Minibinder substitutions against a nuclear transport factor 2 family protein

The starting design was an 89-residue helical minibinder that lay with its third helix across the target, a nuclear transport factor 2 family protein from a Gammaproteobacteria bacterium. All structures and binding changes described here were computed, not measured in the lab.

Starting binder: MEEALRFLERYYREAVRTGGRADDPDVVRAARQTKAAVDGDPRLFGTGVHYLVFLASFSLNEGDLRSFRDYARRAIRAARPHIRAARAQ

Target: MSDAQDIKNTIKLYFDSMFESDPDKARAAFHREAKITGYTADGLIEMTVIEFAGFIASQPSAKAAGAEPFLETVWLNIAGDTAVALIRDDYIGNRYLDTLSLLKCENKWLIYNKLFHIEGPAK

Structure prediction before any mutation:
């Protein structure tokens, strides 16, 4: 399987963690030292993977509620064992534009950093 | 809704008054009411309140009252304009 497909699978796993409220999928998609960082109207938010997985577990499941999933890969750039992806996805009522950095660790692509930007409401 | 803001302010007050006792019955009740009110208000999506309430509770459960106070105060600030602001559009 190509690196591009493996990265897309990791991004899908990350999205599924949020859509299904499944913290185990988040922990599987992220490098353990990863950070999830971005601005809200109030200011900067930064979470560890442990905090982000906990947040995911605390939210009602969008899948169980019958919500329409939305995940789009805008572009992907791969440089050896590193990659950067720009994705758009819906979560907790918002449309996010996320910049993801990824590392290939022991033949698995893991998200190393998520920089999120809230574009506006979902839909 | 104003319920989220009212419960947030109560949560802050109860946690501070008890010296950060996450297991105090009044603190537990305020945390539960706050989460329910925040999760039930779609107008708070995008404001950061969901993240901030979670991080406040996470900090309190780890015994970190200072971080709790910071996150809770930020959550109150973020909720206040959104709940009371009239929509321009």
């Amino acid at each position: 399987m190509s690196d591009a497909q493996d990265i897309k699978n990791t991004i899908k796993l990350y999205f599924d963690s949020m859509f299904e409220s499944d913290p185990d999928k988040a922990r599987a998609a992220f490098h353990r030292e990863a950070k999830i960082t971005g601005y809200t109207a109030d200011g900067l938010i930064e979470m560890t993977v442990i905090e982000f997985a906990g947040f995911i577990a605390s939210q009602p499941s969008a899948k169980a509620a019958g919500a329409e999933p939305f995940l789009e890969t805008v572009w992907l750039n791969i440089a050896g064992d590193t990659a950067v992806a720009l994705i758009r996805d819906d979560y907790i009522g918002n449309r996010y534009l996320d910049t993801l950095s990824l590392l290939k660790c022991e033949n698995k692509w893991l998200i190393y950093n998520k920089l999120f930007h809230i574009e506006g409401p979902a839909k | 809704m104003e319920e989220a803001l009212r419960f947030l302010e109560r949560y802050y007050r109860e946690a501070v008054r008890t010296g950060g006792r996450a297991d105090d019955p009044d603190v537990v009740r305020a945390a539960r009411q706050t989460k329910a009110a925040v999760d039930g208000d779609p107008r708070l999506f995008g404001t950061g309140v969901h993240y901030l309430v979670f991080l406040a509770s996470f900090s309190l459960n780890e015994g970190d009252l200072r971080s709790f106070r910071d996150y809770a105060r930020r959550a109150i600030r973020a909720a206040r304009p959104h709940i009371r602001a009239a929509r321009a559009q």

On that helix, binder Tyr51, Phe54 and Leu55 covered a largely hydrophobic patch around target Ile45, Met47 and Phe55. To one side, binder Lys35 in helix 2 reached target Ser58, and the following loop met target Ile92 to Asn94. To the other, binder Arg74 and Arg77 in helix 4 formed salt bridges with target Asp42.

Step 1. I'd call glycine 48 to glutamate with leucine 55 to alanine, both in helix 3, a heavy loser for predicted binding. Binder Gly48 had grazed target Thr40, and Leu55 had rested on target Met47 and Glu51. The variant could not be placed reliably, so crowding at 48 and lost packing at 55 were only possible explanations.

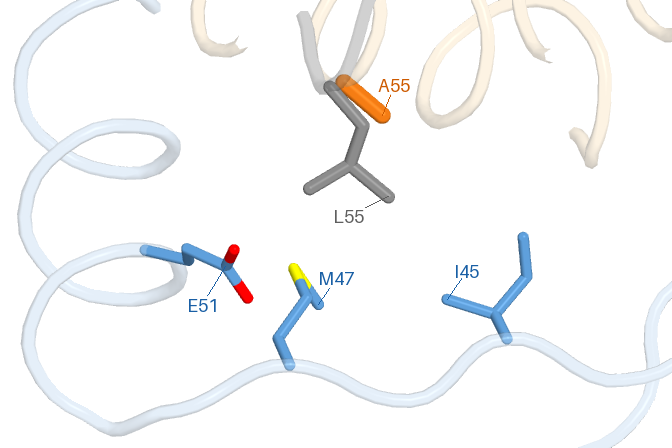
Leucine 55 to alanine, overlaid on the earlier pose, with the old side chain gray, the new one orange, and target Ile45, Met47 and Glu51 blue. Each close-up shows one of several predicted models, with close polar atoms joined by dashes; only those that persist from model to model count as bonds in the text.

Step 2. What tyrosine 51 to methionine and arginine 74 to asparagine did to modelled binding was weaken it greatly. Binder Tyr51 had nestled among target Ile45, Met47, Phe55 and Ile92 and hydrogen-bonded to Tyr96, while binder Arg74 had held target Asp42 and the Leu44 backbone. No trustworthy pose emerged, but removing both a ring and a charge plausibly undid those anchors.

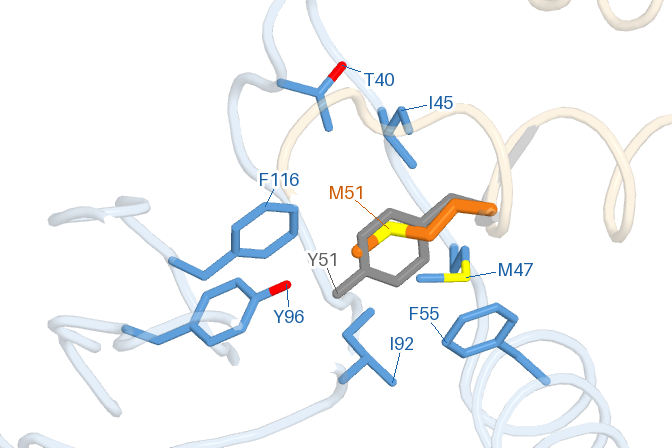
Tyrosine 51 to methionine among target Ile45, Met47, Phe55, Ile92 and Tyr96.

Step 3. The computed binding call for lysine 35 to glutamate with phenylalanine 45 to histidine was a large loss. Binder Lys35 had donated a hydrogen bond to the target Ser58 backbone, which glutamate could not replace. In the binder loop, Phe45 had lain against target Ile92 and Gly93, whereas the more polar histidine only brushed Asn94.

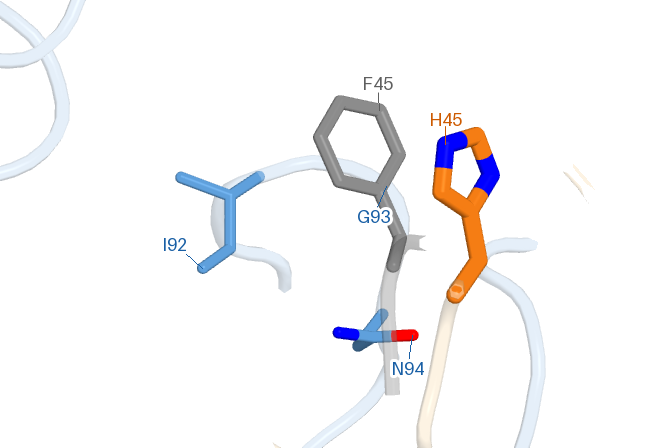
Phenylalanine 45 to histidine beside target Ile92, Gly93 and Asn94.

Step 4. Glycine 46 to tyrosine and alanine 78 to arginine on the binder sent predicted binding far down against the running best. The binder Gly46 backbone had hydrogen-bonded to target Asn94, and Ala78 in helix 4 had just reached target Asp42. Either site may have lacked room for a large side chain, though the variant's placement was too uncertain to tell.

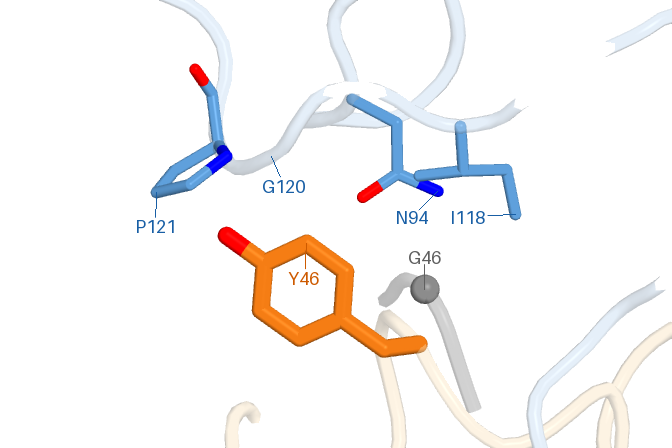
Glycine 46 to tyrosine near target Asn94, Ile118, Gly120 and Pro121.

Step 5. Under phenylalanine 54 to tryptophan and leucine 55 to lysine, expected binding was much worse. The tryptophan reached target Met47 but left Ser58, and the lysine formed a salt bridge with target Glu51 and a hydrogen bond to the Glu46 backbone. However, binder Phe58 came off target Ile50 and Glu51, suggesting that the new polar bonds did not repay the disturbed packing.

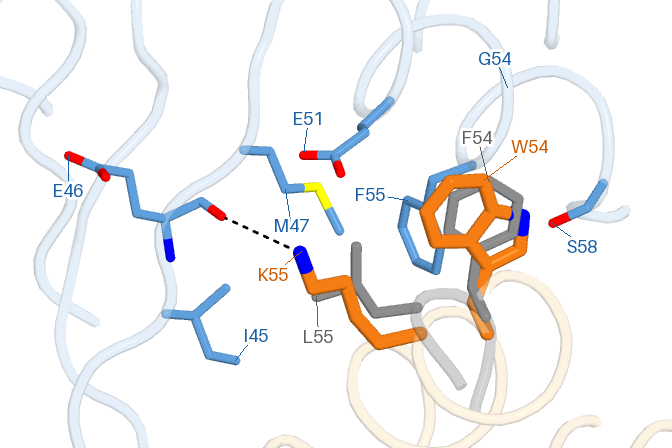
Phenylalanine 54 to tryptophan and leucine 55 to lysine, with target Glu46, Met47, Glu51 and Phe55.

Step 6. Relative to the running best, aspartate 39 to glutamate with phenylalanine 45 to leucine made the design a better predicted binder. Binder Asp39 in helix 2 had only skimmed the target, while glutamate, one carbon longer, hydrogen-bonded to target Gln59. Binder Leu45 traded the ring's packing for a backbone hydrogen bond to target Asn94, and binder Thr47 settled against target Ala41, though some packing was lost elsewhere. Neither substitution was tested alone, and both were carried forward.

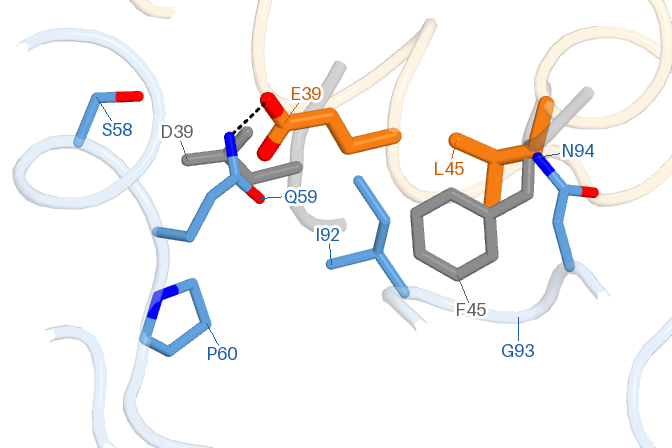
Aspartate 39 to glutamate and phenylalanine 45 to leucine, with target Ser58, Gln59, Ile92 and Asn94.

Step 7. I'd call histidine 50 to phenylalanine with arginine 74 to serine a loser for modelled binding, by a wide margin. In helix 3, the phenylalanine kept histidine's contact with target Phe55 and added Ile92. The short serine lost arginine's hold on target Asp42 and Leu44, which may explain why the binder shifted on the target.

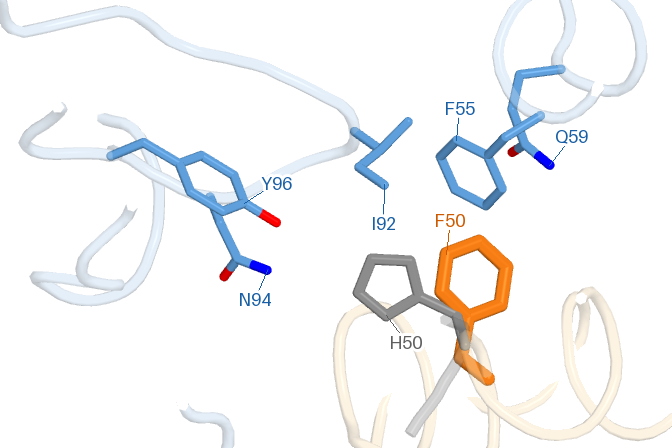
Histidine 50 to phenylalanine near target Phe55, Gln59 and Ile92.

Step 8. What aspartate 26 to arginine and histidine 82 to arginine did to predicted binding was strengthen it. Binder position 26 in helix 2 had no lasting target contact before or after, but position 82 in helix 4 went from none to a salt bridge with target Asp42. The backbones of binder Gly48 and Val49 also bonded to Asp42, and Gly46 took over the bond to target Asn94 from Leu45. Better pairing of the aspartate's charge was a likely reason, although Arg26 may have contributed indirectly. Both substitutions joined the running best.

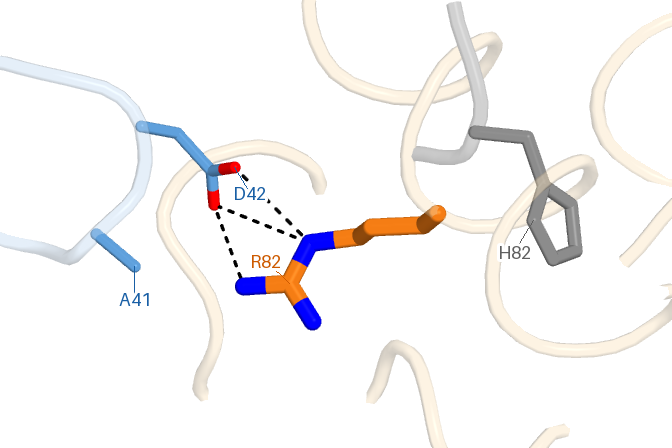
Histidine 82 to arginine by target Ala41 and Asp42, with the old binder overlaid on the new pose.

Step 9. The computed binding call for leucine 55 to alanine with alanine 78 to leucine was a large loss. Binder Leu78 touched target Asp42 as alanine had, but Ala55 fell short of target Met47 and Glu51. As in step 1, the result was consistent with a need for hydrophobic bulk at 55, without isolating it.

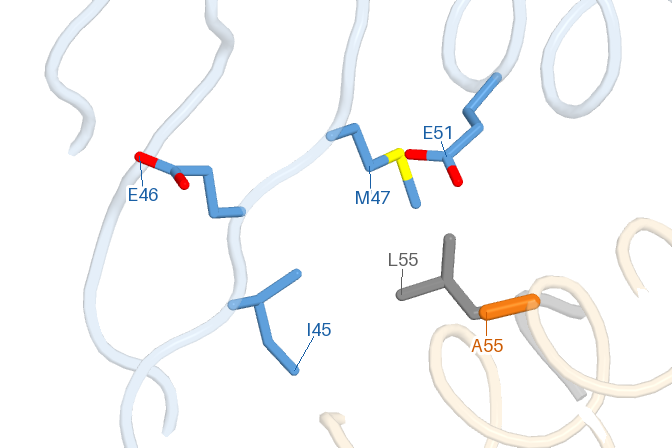
Leucine 55 to alanine facing target Ile45, Glu46, Met47 and Glu51.

Step 10. Lysine 35 to isoleucine and phenylalanine 54 to leucine on the binder took expected binding sharply down from the running best. Isoleucine could not supply the hydrogen bond to the target Ser58 backbone. Binder Phe54 had spanned target Glu51, Gly54, Phe55 and Ser58, and leucine kept only Phe55. A flat ring probably suited the shallow surface that glycine left on the target helix.

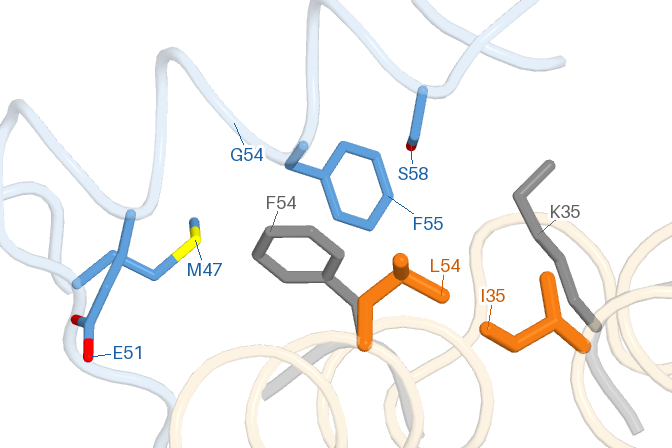
Lysine 35 to isoleucine and phenylalanine 54 to leucine, with target Glu51, Gly54, Phe55 and Ser58.

Step 11. Under glutamate 39 to valine and leucine 55 to isoleucine, modelled binding was far worse. Valine rested on target Pro60 instead of bonding to Gln59, and isoleucine kept target Met47 but lost Glu51. Binder Lys35 also released target Ser58. Both new side chains branch close to the backbone, which may have limited their reach and suited the helices poorly.

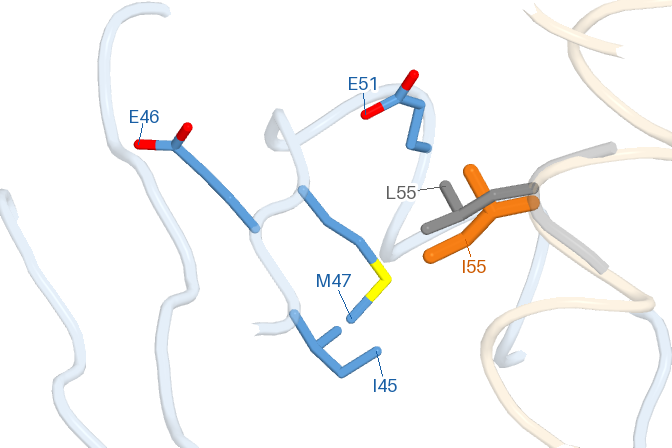
Leucine 55 to isoleucine facing target Ile45, Glu46, Met47 and Glu51.

Step 12. Relative to the running best, leucine 45 to glutamine with tyrosine 51 to phenylalanine made a poorer predicted binder. Glutamine lost leucine's faint contact with target Gln59 and Ile92. Binder Phe51 retained the ring's packing and added target Thr40, but had no hydroxyl for target Tyr96, suggesting that this hydrogen bond was useful.

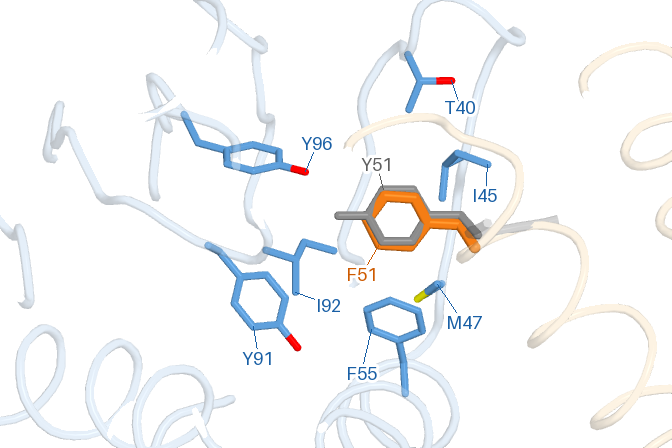
Tyrosine 51 to phenylalanine among target Thr40, Ile45, Met47, Phe55, Ile92 and Tyr96.

Step 13. I'd call alanine 78 to valine with arginine 82 to leucine a loser for computed binding. Valine added contact with target Ala41, but leucine gave up the salt bridge to target Asp42. Binder Gly48 and Val49 also let go of Asp42, and the loop returned to its step 6 contacts. That reversal, with Arg26 still present, suggested that binder Arg82 supported the backbone bonds.

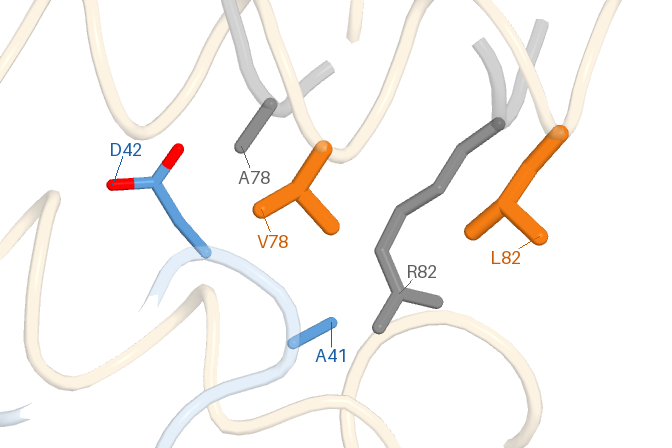
Alanine 78 to valine and arginine 82 to leucine beside target Ala41 and Asp42.

Step 14. What glycine 46 to glutamate and leucine 52 to tyrosine did to predicted binding was weaken it severely. Glutamate lay against target Gly120 and Pro121 in place of glycine's bond to Asn94. In helix 3, tyrosine kept leucine's contact with target Ile45 and hydrogen-bonded to Thr40. These additions apparently did not offset the bonds lost from binder Gly48 and Val49 to target Asp42, and from binder His50 to target Gln59.

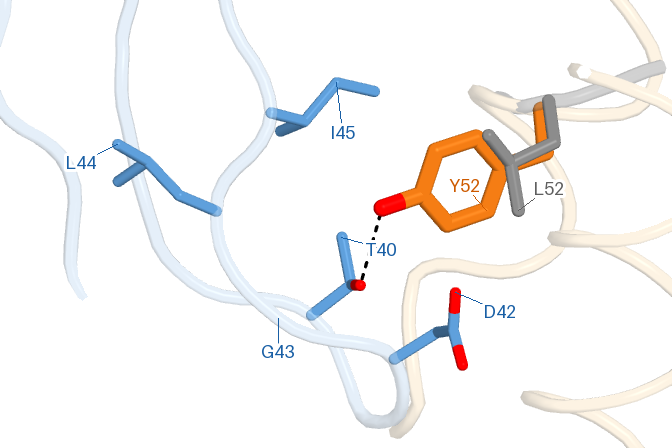
Leucine 52 to tyrosine near target Thr40, Asp42 and Ile45.

Step 15. The modelled binding call for glutamate 39 to methionine with arginine 74 to lysine was a loss. Methionine touched target Gln59 without glutamate's hydrogen bond. Lysine preserved the charge but lost the bond to the target Leu44 backbone, so arginine's reach and geometry may have mattered.

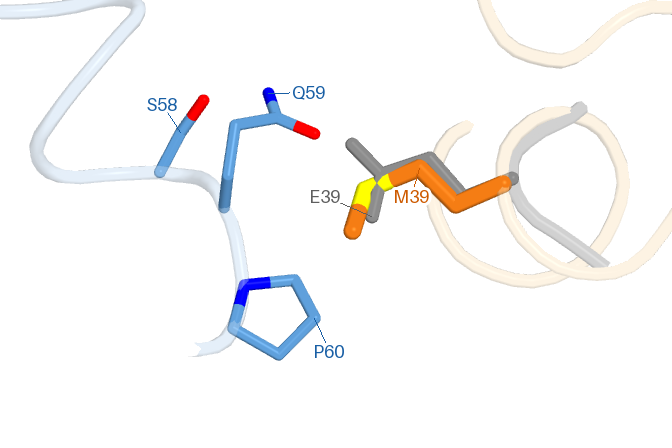
Glutamate 39 to methionine beside target Ser58, Gln59 and Pro60.

Step 16. Lysine 35 to methionine and glutamate 39 to glycine on the binder brought expected binding down against the running best. Neither new residue stayed in touch with the target, so helix 2 lost its hydrogen bonds to target Ser58 and Gln59. Binder Phe54 also slipped off Ser58, consistent with that edge loosening.

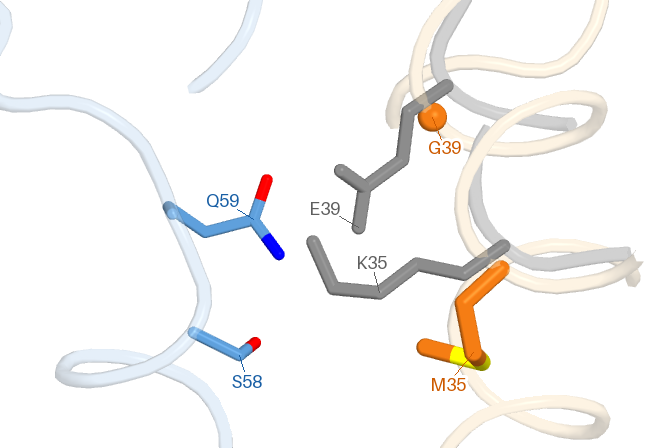
Lysine 35 to methionine and glutamate 39 to glycine beside target Ser58 and Gln59.

Step 17. Under glutamate 9 to leucine and glutamate 39 to tyrosine, predicted binding was much worse. Binder position 9 in helix 1 made no persistent target contact either way, so contacts could not explain any part it played. The bulky tyrosine merely grazed target Ser58 and Gln59, losing the Gln59 hydrogen bond, and binder Lys35 and Val49 lost their bonds too.

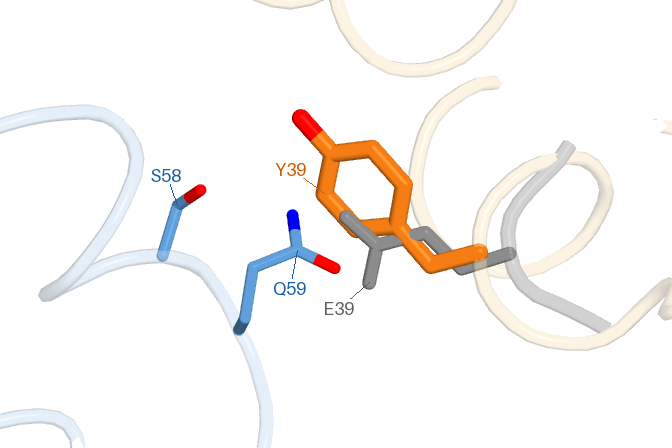
Glutamate 39 to tyrosine beside target Ser58 and Gln59.

The best design overall came from step 8. It carried aspartate 26 to arginine, aspartate 39 to glutamate, phenylalanine 45 to leucine and histidine 82 to arginine. It was predicted to bind far better than the start, with a confidently modelled interface.

Final binder: MEEALRFLERYYREAVRTGGRADDPRVVRAARQTKAAVEGDPRLLGTGVHYLVFLASFSLNEGDLRSFRDYARRAIRAARPRIRAARAQ

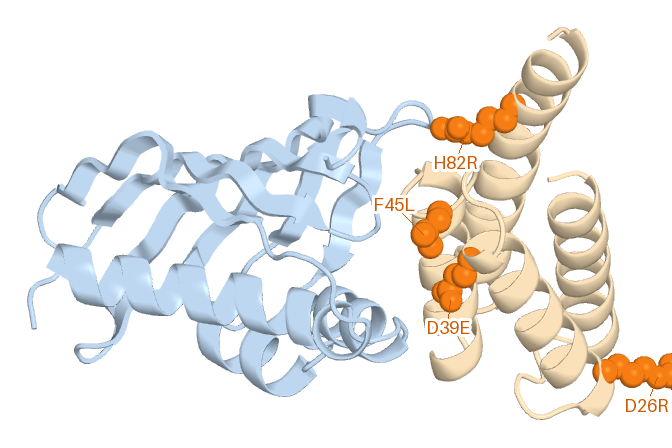
The final complex, with the target pale blue, the binder pale orange and side chains that differ from the start as orange spheres.

Because substitutions came in pairs, the preferences at single positions remained inferences. At the centre, the predictions favored a closely fitted hydrophobic face on binder helix 3. This meant tyrosine at 51 to fill the nonpolar patch and bond to target Tyr96, phenylalanine at 54 over target Gly54, leucine at 55 against target Met47 and Glu51, and an undisturbed Phe58 on target Ile50.

Around that face, they favored polar side chains with enough reach: lysine at binder 35 for the target Ser58 backbone, glutamate at 39 for target Gln59, arginine at 74 for the target Leu44 backbone and arginine at 82 for target Asp42. They also favored keeping glycine at binder 46 and 48, where the backbone itself bonded to the target. They argued against resizing the central side chains, replacing the polar anchors with hydrophobic residues, and adding contacts at the cost of the hydrogen bonds around target Asp42.